Target, UPF0215 protein DRO01_01675 from a Thermoproteota archaeon: MLRMGALKAGARALGVDDCPFVRGEDERTWLIGVLMRGGVVEKVLTTDVRVDGSDATQAVVSMHDEAGKEARVIFTHGTVVAGFNPLNLREIRERTGAPVVAVLERPPRWELVRRAMISHGLDENLRVLEENPPYAPVATPRGEIFCASVGLDRIELWEVVTRWQMESKIPEPLRLADLIGRSVVRLARRTL

Starting nanobody, numbered sequentially rather than by an antibody scheme: QVQLQESGGGLVQAGGSLRLSCTTSGLTFSFVILSWFRQAPGEEREFVGAIERSGGNTDYADSVKGRFTISRDNAKNTFYLQMNSLKTEDTAVYYCAALEIGTRRPFDANEYWGQGTQVTVSS

Here is the predicted structure of the unmutated complex.
Amino acid sequence: MLRMGALKAGARALGVDDCPFVRGEDERTWLIGVLMRGGVVEKVLTTDVRVDGSDATQAVVSMHDEAGKEARVIFTHGTVVAGFNPLNLREIRERTGAPVVAVLERPPRWELVRRAMISHGLDENLRVLEENPPYAPVATPRGEIFCASVGLDRIELWEVVTRWQMESKIPEPLRLADLIGRSVVRLARRTL
Amino acid sequence: QVQLQESGGGLVQAGGSLRLSCTTSGLTFSFVILSWFRQAPGEEREFVGAIERSGGNTDYADSVKGRFTISRDNAKNTFYLQMNSLKTEDTAVYYCAALEIGTRRPFDANEYWGQGTQVTVSS
């Protein structure tokens, strides 16, 4: 009858999203990490990854380490970042000890993503992407989202997702990572 | 701003031919599928065929295979539906569509639609 316990009130979450980039011009982009305790942002972290590369999994693990290894859940915006740079959710879970929840707002268009990745010669990246758990709908009071996750059962997944839903149906660490990433890119391009 | 515009619809006798055109603008460059759909009165919109903009691979609904051909002219930002051996059952509003896989969020593909052009096949 023992389960993975619900996260305590002081539990921390890390949300990770990429920055916008221009395909064909940018060889790299940034990941933004937002570490939150409850509704409080404690850290904003950055690291870079290669557009369509294979370094995103390591980047998330490194970001968790830089955040003090205190996140008890890691949210990502989907299972692929920086174009077609896939995340290995099980590897992140194993190396960080934290459950991982990849979130989408709409059902994934798998057949199109597969065709696109093959047409770009990214067959190996596609294999990594396809080895993740499938996305499943999660009905929340704020609306339906689609999650692929490791380290949580269905009830725990619902509890974790809803705990960080604050301003939208997207968990707040992710929403802030996206917001910050868009602003960082605007600033970086203006200074040059 | 992505825009699609159909042309070439009209009235044609059974057994005849007609070519539809779809002019596109504002599409990005990552991965684009260009498609034709049709909808007869009282029916659901149905897939007719598609072509990958860059690779040229095509796919067709069984009901039109061998009679319809999709082609593209990327220099003119236009793709076509050549309809041969037309039947009265082909009577419908024909829509062109573009499905774009963006650079940042490929799972969140964008769909764009034209306004439609009427094709009427008379006996």

All structures and binding outcomes described here were computed, not measured.

## Candidate 1: V32T and T103P

With V32T in CDR1 and T103P in CDR3, the nanobody was predicted to bind more tightly than the starting design. T103 had rested against target F21 and R23, whereas proline kept F21 and formed a backbone hydrogen bond with target G83. Position 32 had no steady contact before or after. Elsewhere, binder A109 gained a backbone hydrogen bond to target R109, which lost its salt bridge with binder E111. Proline may have steadied the loop, but neither replacement was tested alone. Both were carried forward into the reference, the best design so far.

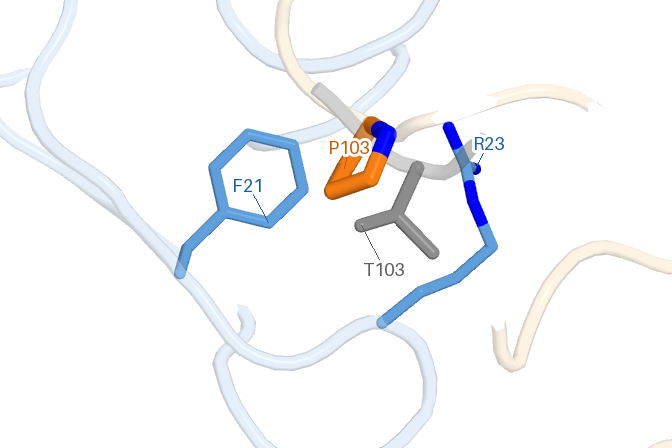
T103P beside target F21 and R23, with the old side chain gray, the new one orange and target residues blue. Dashes in these pictures mark polar contacts in a single prediction; the discussion ignores those that don't recur across predictions.

## Candidate 2: S30N and R105L

Computed binding fell sharply with S30N in CDR1 and R105L in CDR3. S30 had only grazed target R23, but R105 had formed salt bridges with target D17, D18 and D178 and a hydrogen bond to H77. The candidate could not be placed reliably, plausibly because that acidic cluster had lost a positive partner. Neither replacement was kept.

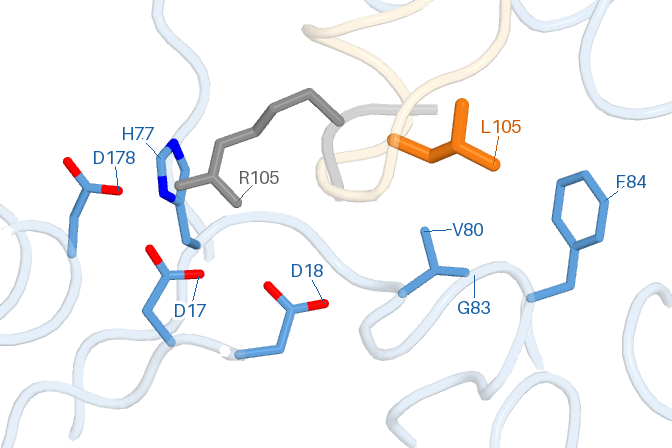
R105L among target D17, D18, H77, F84 and D178.

## Candidate 3: R105L

R105L alone was also expected to give a far weaker binder than the reference, and was dropped. Again no dependable pose emerged, so S30N was not needed for the loss. Leucine has neither the charge to pair with the target's aspartates nor a side-chain donor for target H77.

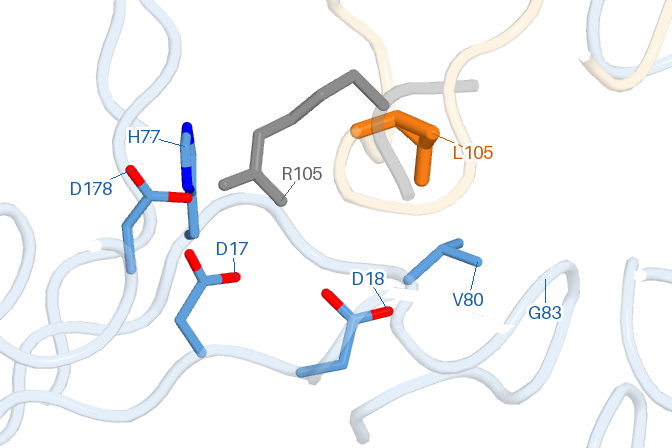
R105L with target D17, D18, H77 and D178.

## Candidate 4: D108N

Computed binding went up with D108N in CDR3, and this candidate became the reference. The aspartate's salt bridge with target R106 gave way to simple packing by the neutral amide. In CDR1, binder S30 gained hydrogen bonds to target R23 and H120, while binder F31 moved from target R23 to R115. The local contact did not explain the gain, though these distant shifts may have contributed.

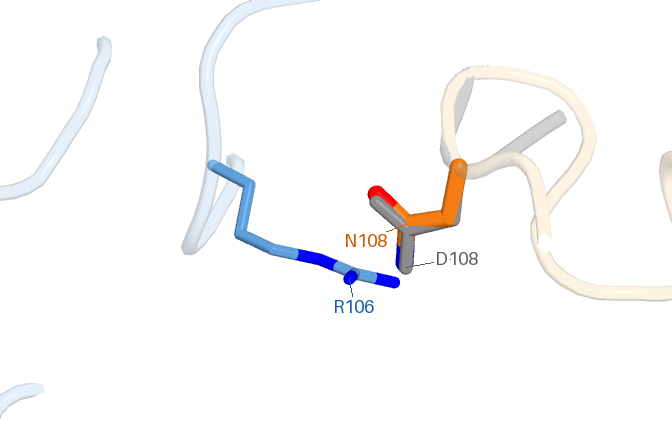
D108N next to target R106.

## Candidate 5: I33V and I101V

Shortening two isoleucines, through I33V in CDR1 and I101V in CDR3, left computed binding about the same. Position 33 exchanged glancing contacts with target L112 and R115 for packing against S119. V101 held on to target F84 but lost L112 and V113, and binder F31 picked up new neighbors. Gains and losses may have balanced, and the reference stayed.

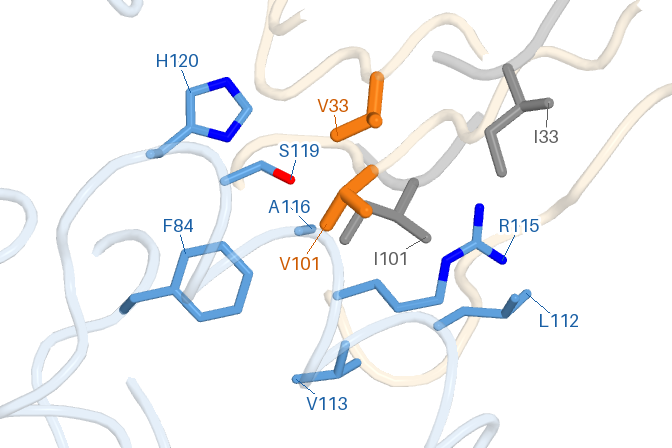
I33V and I101V with target F84, L112, V113, R115 and S119.

## Candidate 6: L99I

The CDR3 replacement L99I was predicted to make the nanobody bind more weakly and was not kept. Both isomers lay against target L112, so the contacts offered little explanation. Isoleucine branches closer to the backbone, which may have suited this spot less well.

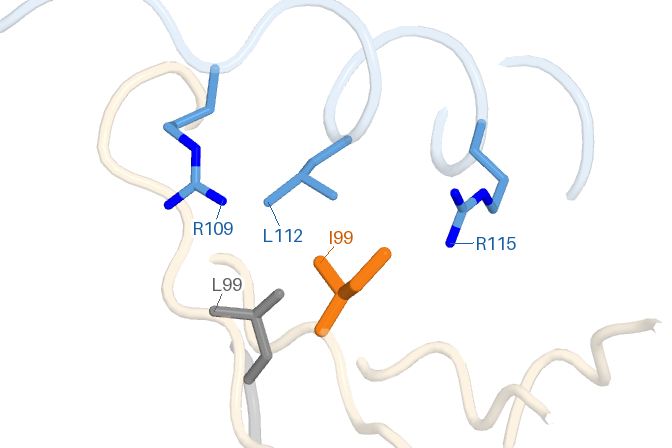
L99I near target R109, L112 and R115.

## Candidate 7: F31I

F31I in CDR1 sent computed binding far down and was rejected. The ring had lain along a target helix at R115, A116 and S119, while isoleucine met target F84, A116 and H120. Binder S30 lost its hydrogen bonds, and binder E52 its salt bridge with target R115. Hydrophobicity alone seemed insufficient here, and the flat ring may have helped position the surrounding loops.

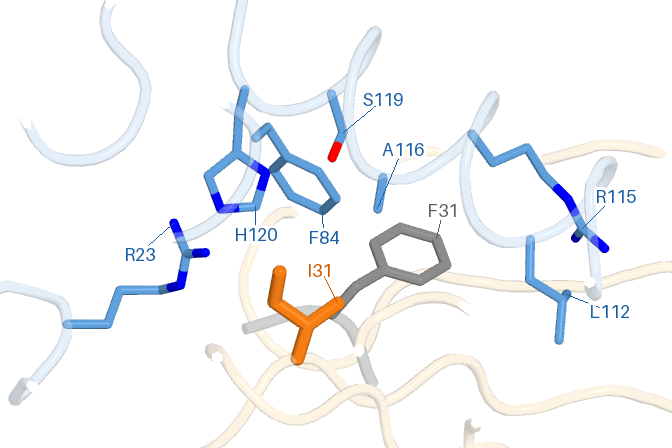
F31I with target F84, R115, A116, S119 and H120.

## Candidate 8: S54R

With S54R in CDR2, the candidate was expected to bind about as well as the reference, which was retained. Serine had scarcely reached target S119, whereas arginine leaned on it and hydrogen-bonded to its backbone. The cost of ordering a long, flexible side chain may have cancelled the benefit.

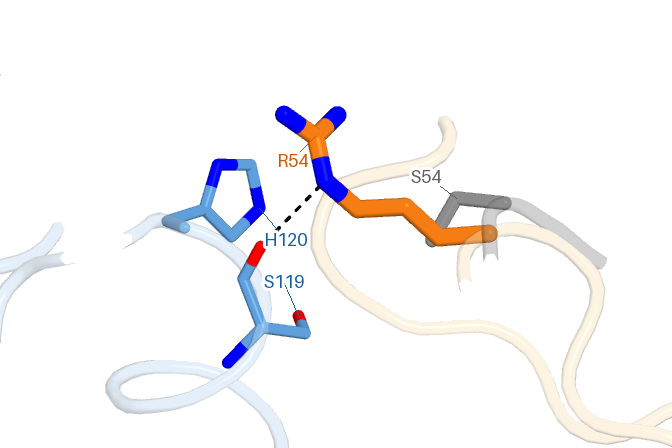
S54R beside target S119 and H120.

## Candidate 9: R104Y and P106Q

A much weaker binder was expected from R104Y and P106Q, both in CDR3, and neither was kept. R104 had paired with target D17, D18 and D178 while stretching along C19, P20 and F21. P106 had covered hydrophobic target V80 and F84. The new complex could not be modelled with confidence. Either the lost charge or a polar amide on a nonpolar patch could have been responsible.

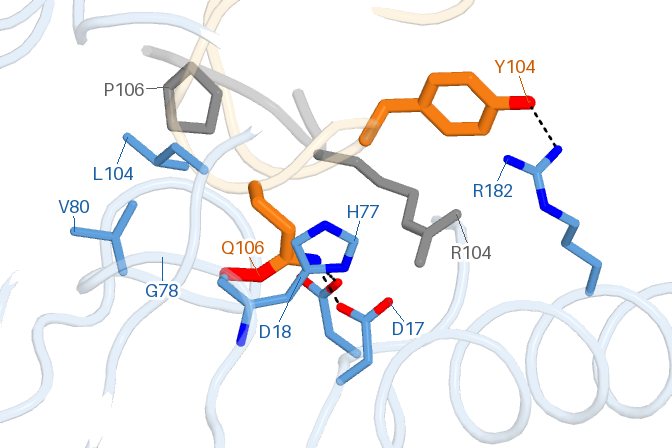
R104Y and P106Q with target D17, D18, H77, V80 and R182.

## Candidate 10: P103S and R105I

The candidate carrying P103S and R105I in CDR3 was predicted to bind far more weakly and was set aside. It had no reliable placement on the target. P103 had contacted target F21 and G83, and R105 the acidic cluster. The result echoed R105L, suggesting a need for charge at 105, although the serine's share could not be separated.

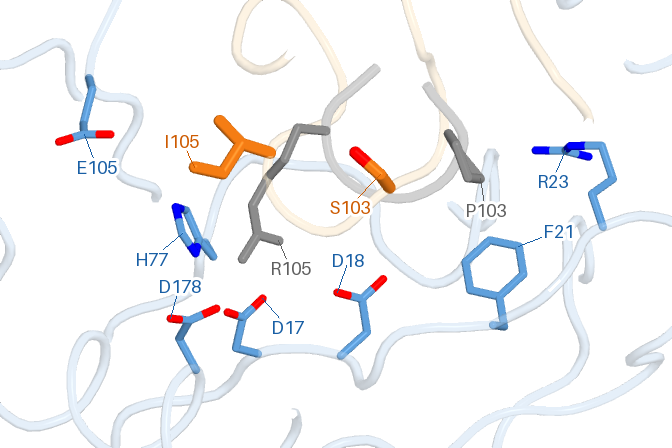
P103S and R105I with target D17, D18, F21, H77 and D178.

## Candidate 11: F107I

Computed binding dropped steeply with F107I in CDR3, so the reference stood. F107 had filled a hydrophobic pocket lined by target V80, L104, P108, W110, V113, L129 and Y135, with its backbone hydrogen-bonded to that of target R109. Isoleucine yielded no trustworthy pose, probably because a smaller, branched side chain could not fill the pocket as the ring had.

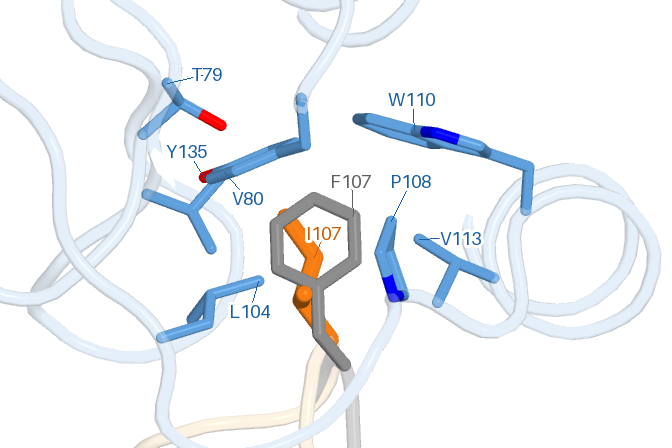
F107I among target V80, L104, P108, W110, V113 and Y135.

## Candidate 12: R104F and N110A

Together, R104F and N110A in CDR3 were expected to make a far weaker binder, and both were discarded. How the candidate would sit on the target remained uncertain. N110 had only brushed target R106, so the loss of the R104 salt bridges was the likelier cause, though it was not isolated. An aromatic ring offers bulk but cannot offset the aspartates' charge.

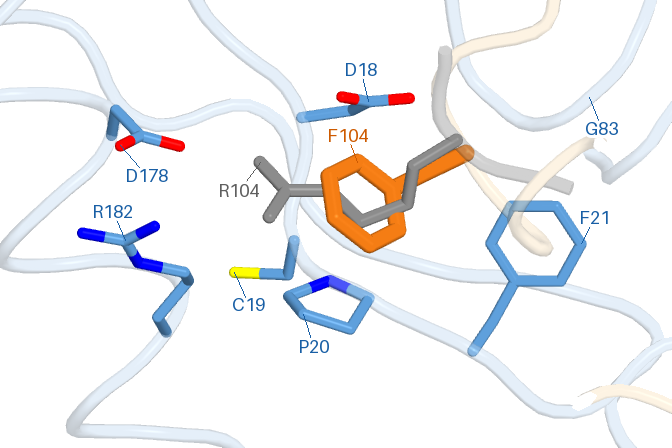
R104F with target D18, C19, P20, F21, D178 and R182.

## Candidate 13: F31N

Computed binding went down with F31N in CDR1, which was not adopted. Asparagine left the target helix at R115, A116 and S119 and touched target R23 instead. As with F31I, binder S30 lost its hydrogen bonds and E52 its salt bridge. The polar residue cost less than isoleucine had, suggesting that shape mattered more here than hydrophobicity.

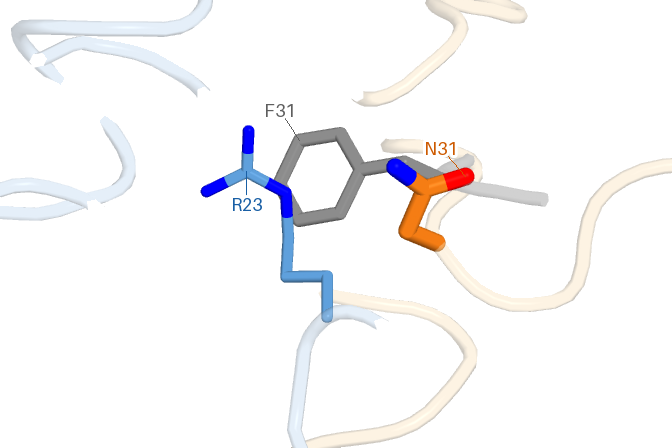
F31N near target R23, with the old binder laid onto the new pose.

## Candidate 14: G102P

The nanobody with G102P in CDR3 was predicted to bind more tightly and became the reference. Neither glycine nor proline made steady contact with the target. Binder F31 traded target R115 for R23, F84 and H120, while binder S30 lost its hydrogen bonds, which therefore seemed dispensable. Proline restricts the backbone and may have preorganized the loop leading into binder R104 and R105.

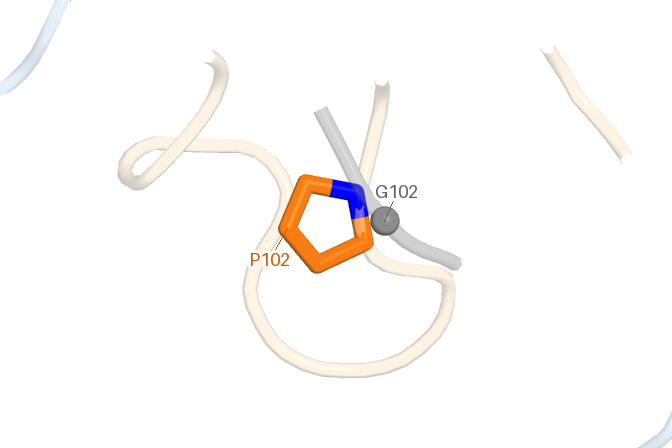
G102P, with no target residue close enough to be drawn.

## Candidate 15: F107L and N108D

A weaker binder was expected when F107L was combined with the reversion N108D, and the pair was not kept. Leucine stayed in the pocket and preserved the backbone hydrogen bond with target R109, but no longer reached target L129. D108 restored the salt bridge with target R106, apparently without making up for the less complete packing.

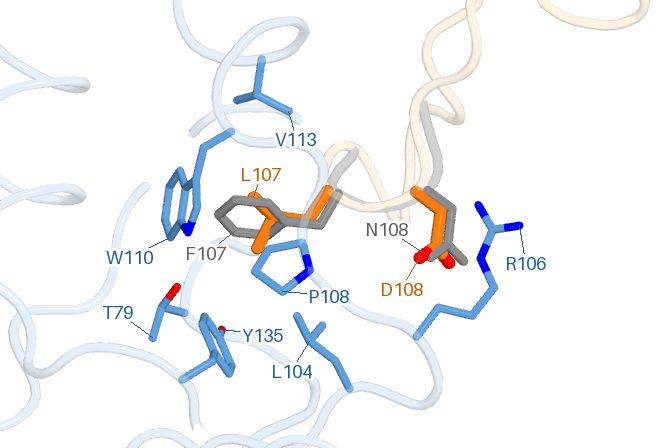
F107L and N108D with target L104, R106, P108, W110, V113 and Y135.

## Candidate 16: N110W

N110W in CDR3 made no appreciable difference to computed binding, and the reference was unchanged. Asparagine had hydrogen-bonded to target R109, while tryptophan rested against the same residue. The two interactions may have been of similar value.

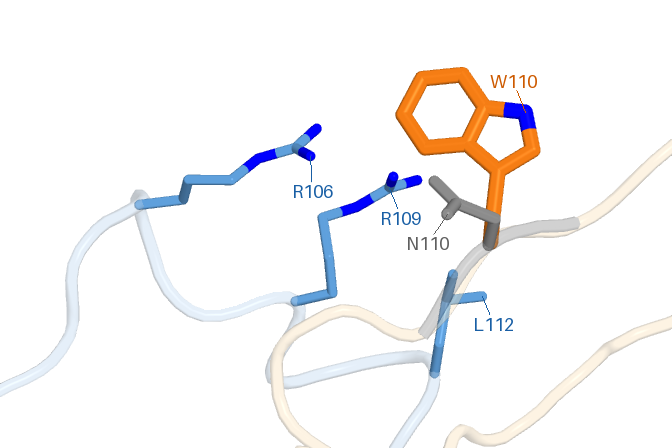
N110W near target R106, R109 and L112.

## Candidate 17: F107L

On its own, F107L drove computed binding far down and was rejected. Leucine again lost target L129 while keeping the other pocket contacts, suggesting that the ring's reach and broad face mattered. The loss was larger than in candidate 15, so D108 appeared to soften it, even though asparagine had been favored there earlier alongside F107.

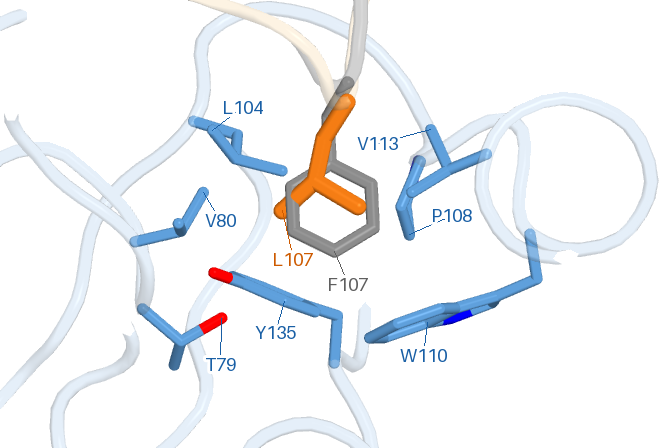
F107L among target V80, L104, P108, W110, V113 and Y135.

## Candidate 18: F31Q and F107L

With F31Q in CDR1 and F107L in CDR3, the nanobody was predicted to bind much more weakly, and neither was carried forward. Glutamine kept target R23 but gave up F84, A116 and H120, and leucine again fell short of target L129. Because F107L alone had caused a large loss, the cost of F31Q remained unclear.

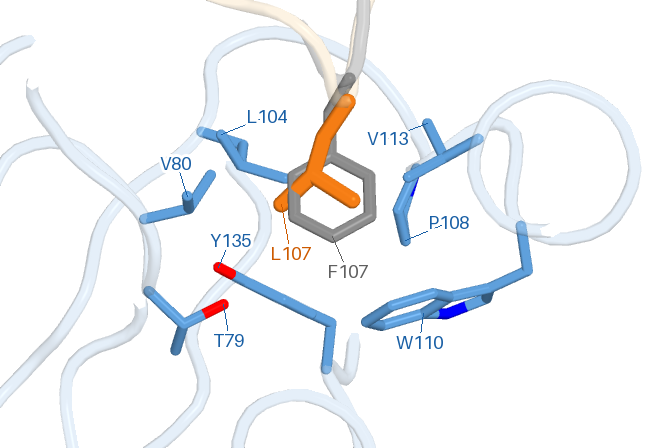
F107L with target T79, V80, L104, W110 and Y135.

## The resulting design

Candidate 14 was the best overall, carrying V32T, G102P, T103P and D108N. It was predicted to bind far more tightly than the starting nanobody, with a confidently modelled interface.

Final sequence: QVQLQESGGGLVQAGGSLRLSCTTSGLTFSFTILSWFRQAPGEEREFVGAIERSGGNTDYADSVKGRFTISRDNAKNTFYLQMNSLKTEDTAVYYCAALEIPPRRPFNANEYWGQGTQVTVSS

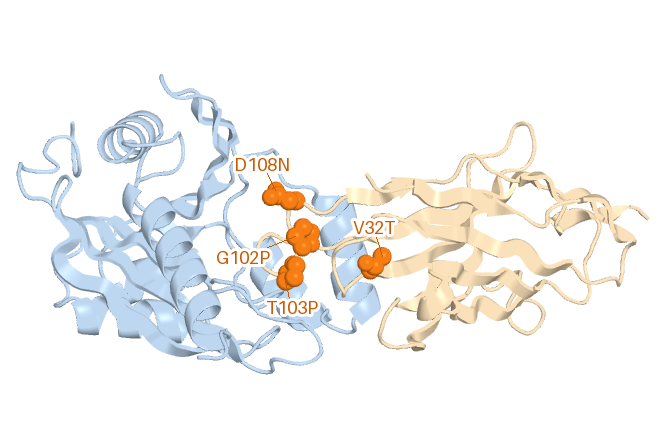
The whole final complex, with the target pale blue, the binder pale orange and side chains that differ from the start as orange spheres.

## What the predictions favored

CDR3 carried most of the interface. The predictions favored arginines at binder 104 and 105 facing target D17, D18 and D178, though only 105 was tested alone. They also favored phenylalanine at 107, reaching target L129 in the hydrophobic pocket, and at CDR1 position 31, against the target helix around A116. Proline was preferred at binder 102 and probably at 103, perhaps for stiffness. Binder P106 covered target V80 and F84, and leucine at 99 did better than isoleucine against target L112.

Binder positions 33, 54, 101 and 110 tolerated the replacements tried without benefit, and asparagine was preferred at 108 with F107 in place. The changes to avoid, by these predictions, were uncharged residues in place of either arginine and smaller, nonaromatic side chains in place of either phenylalanine.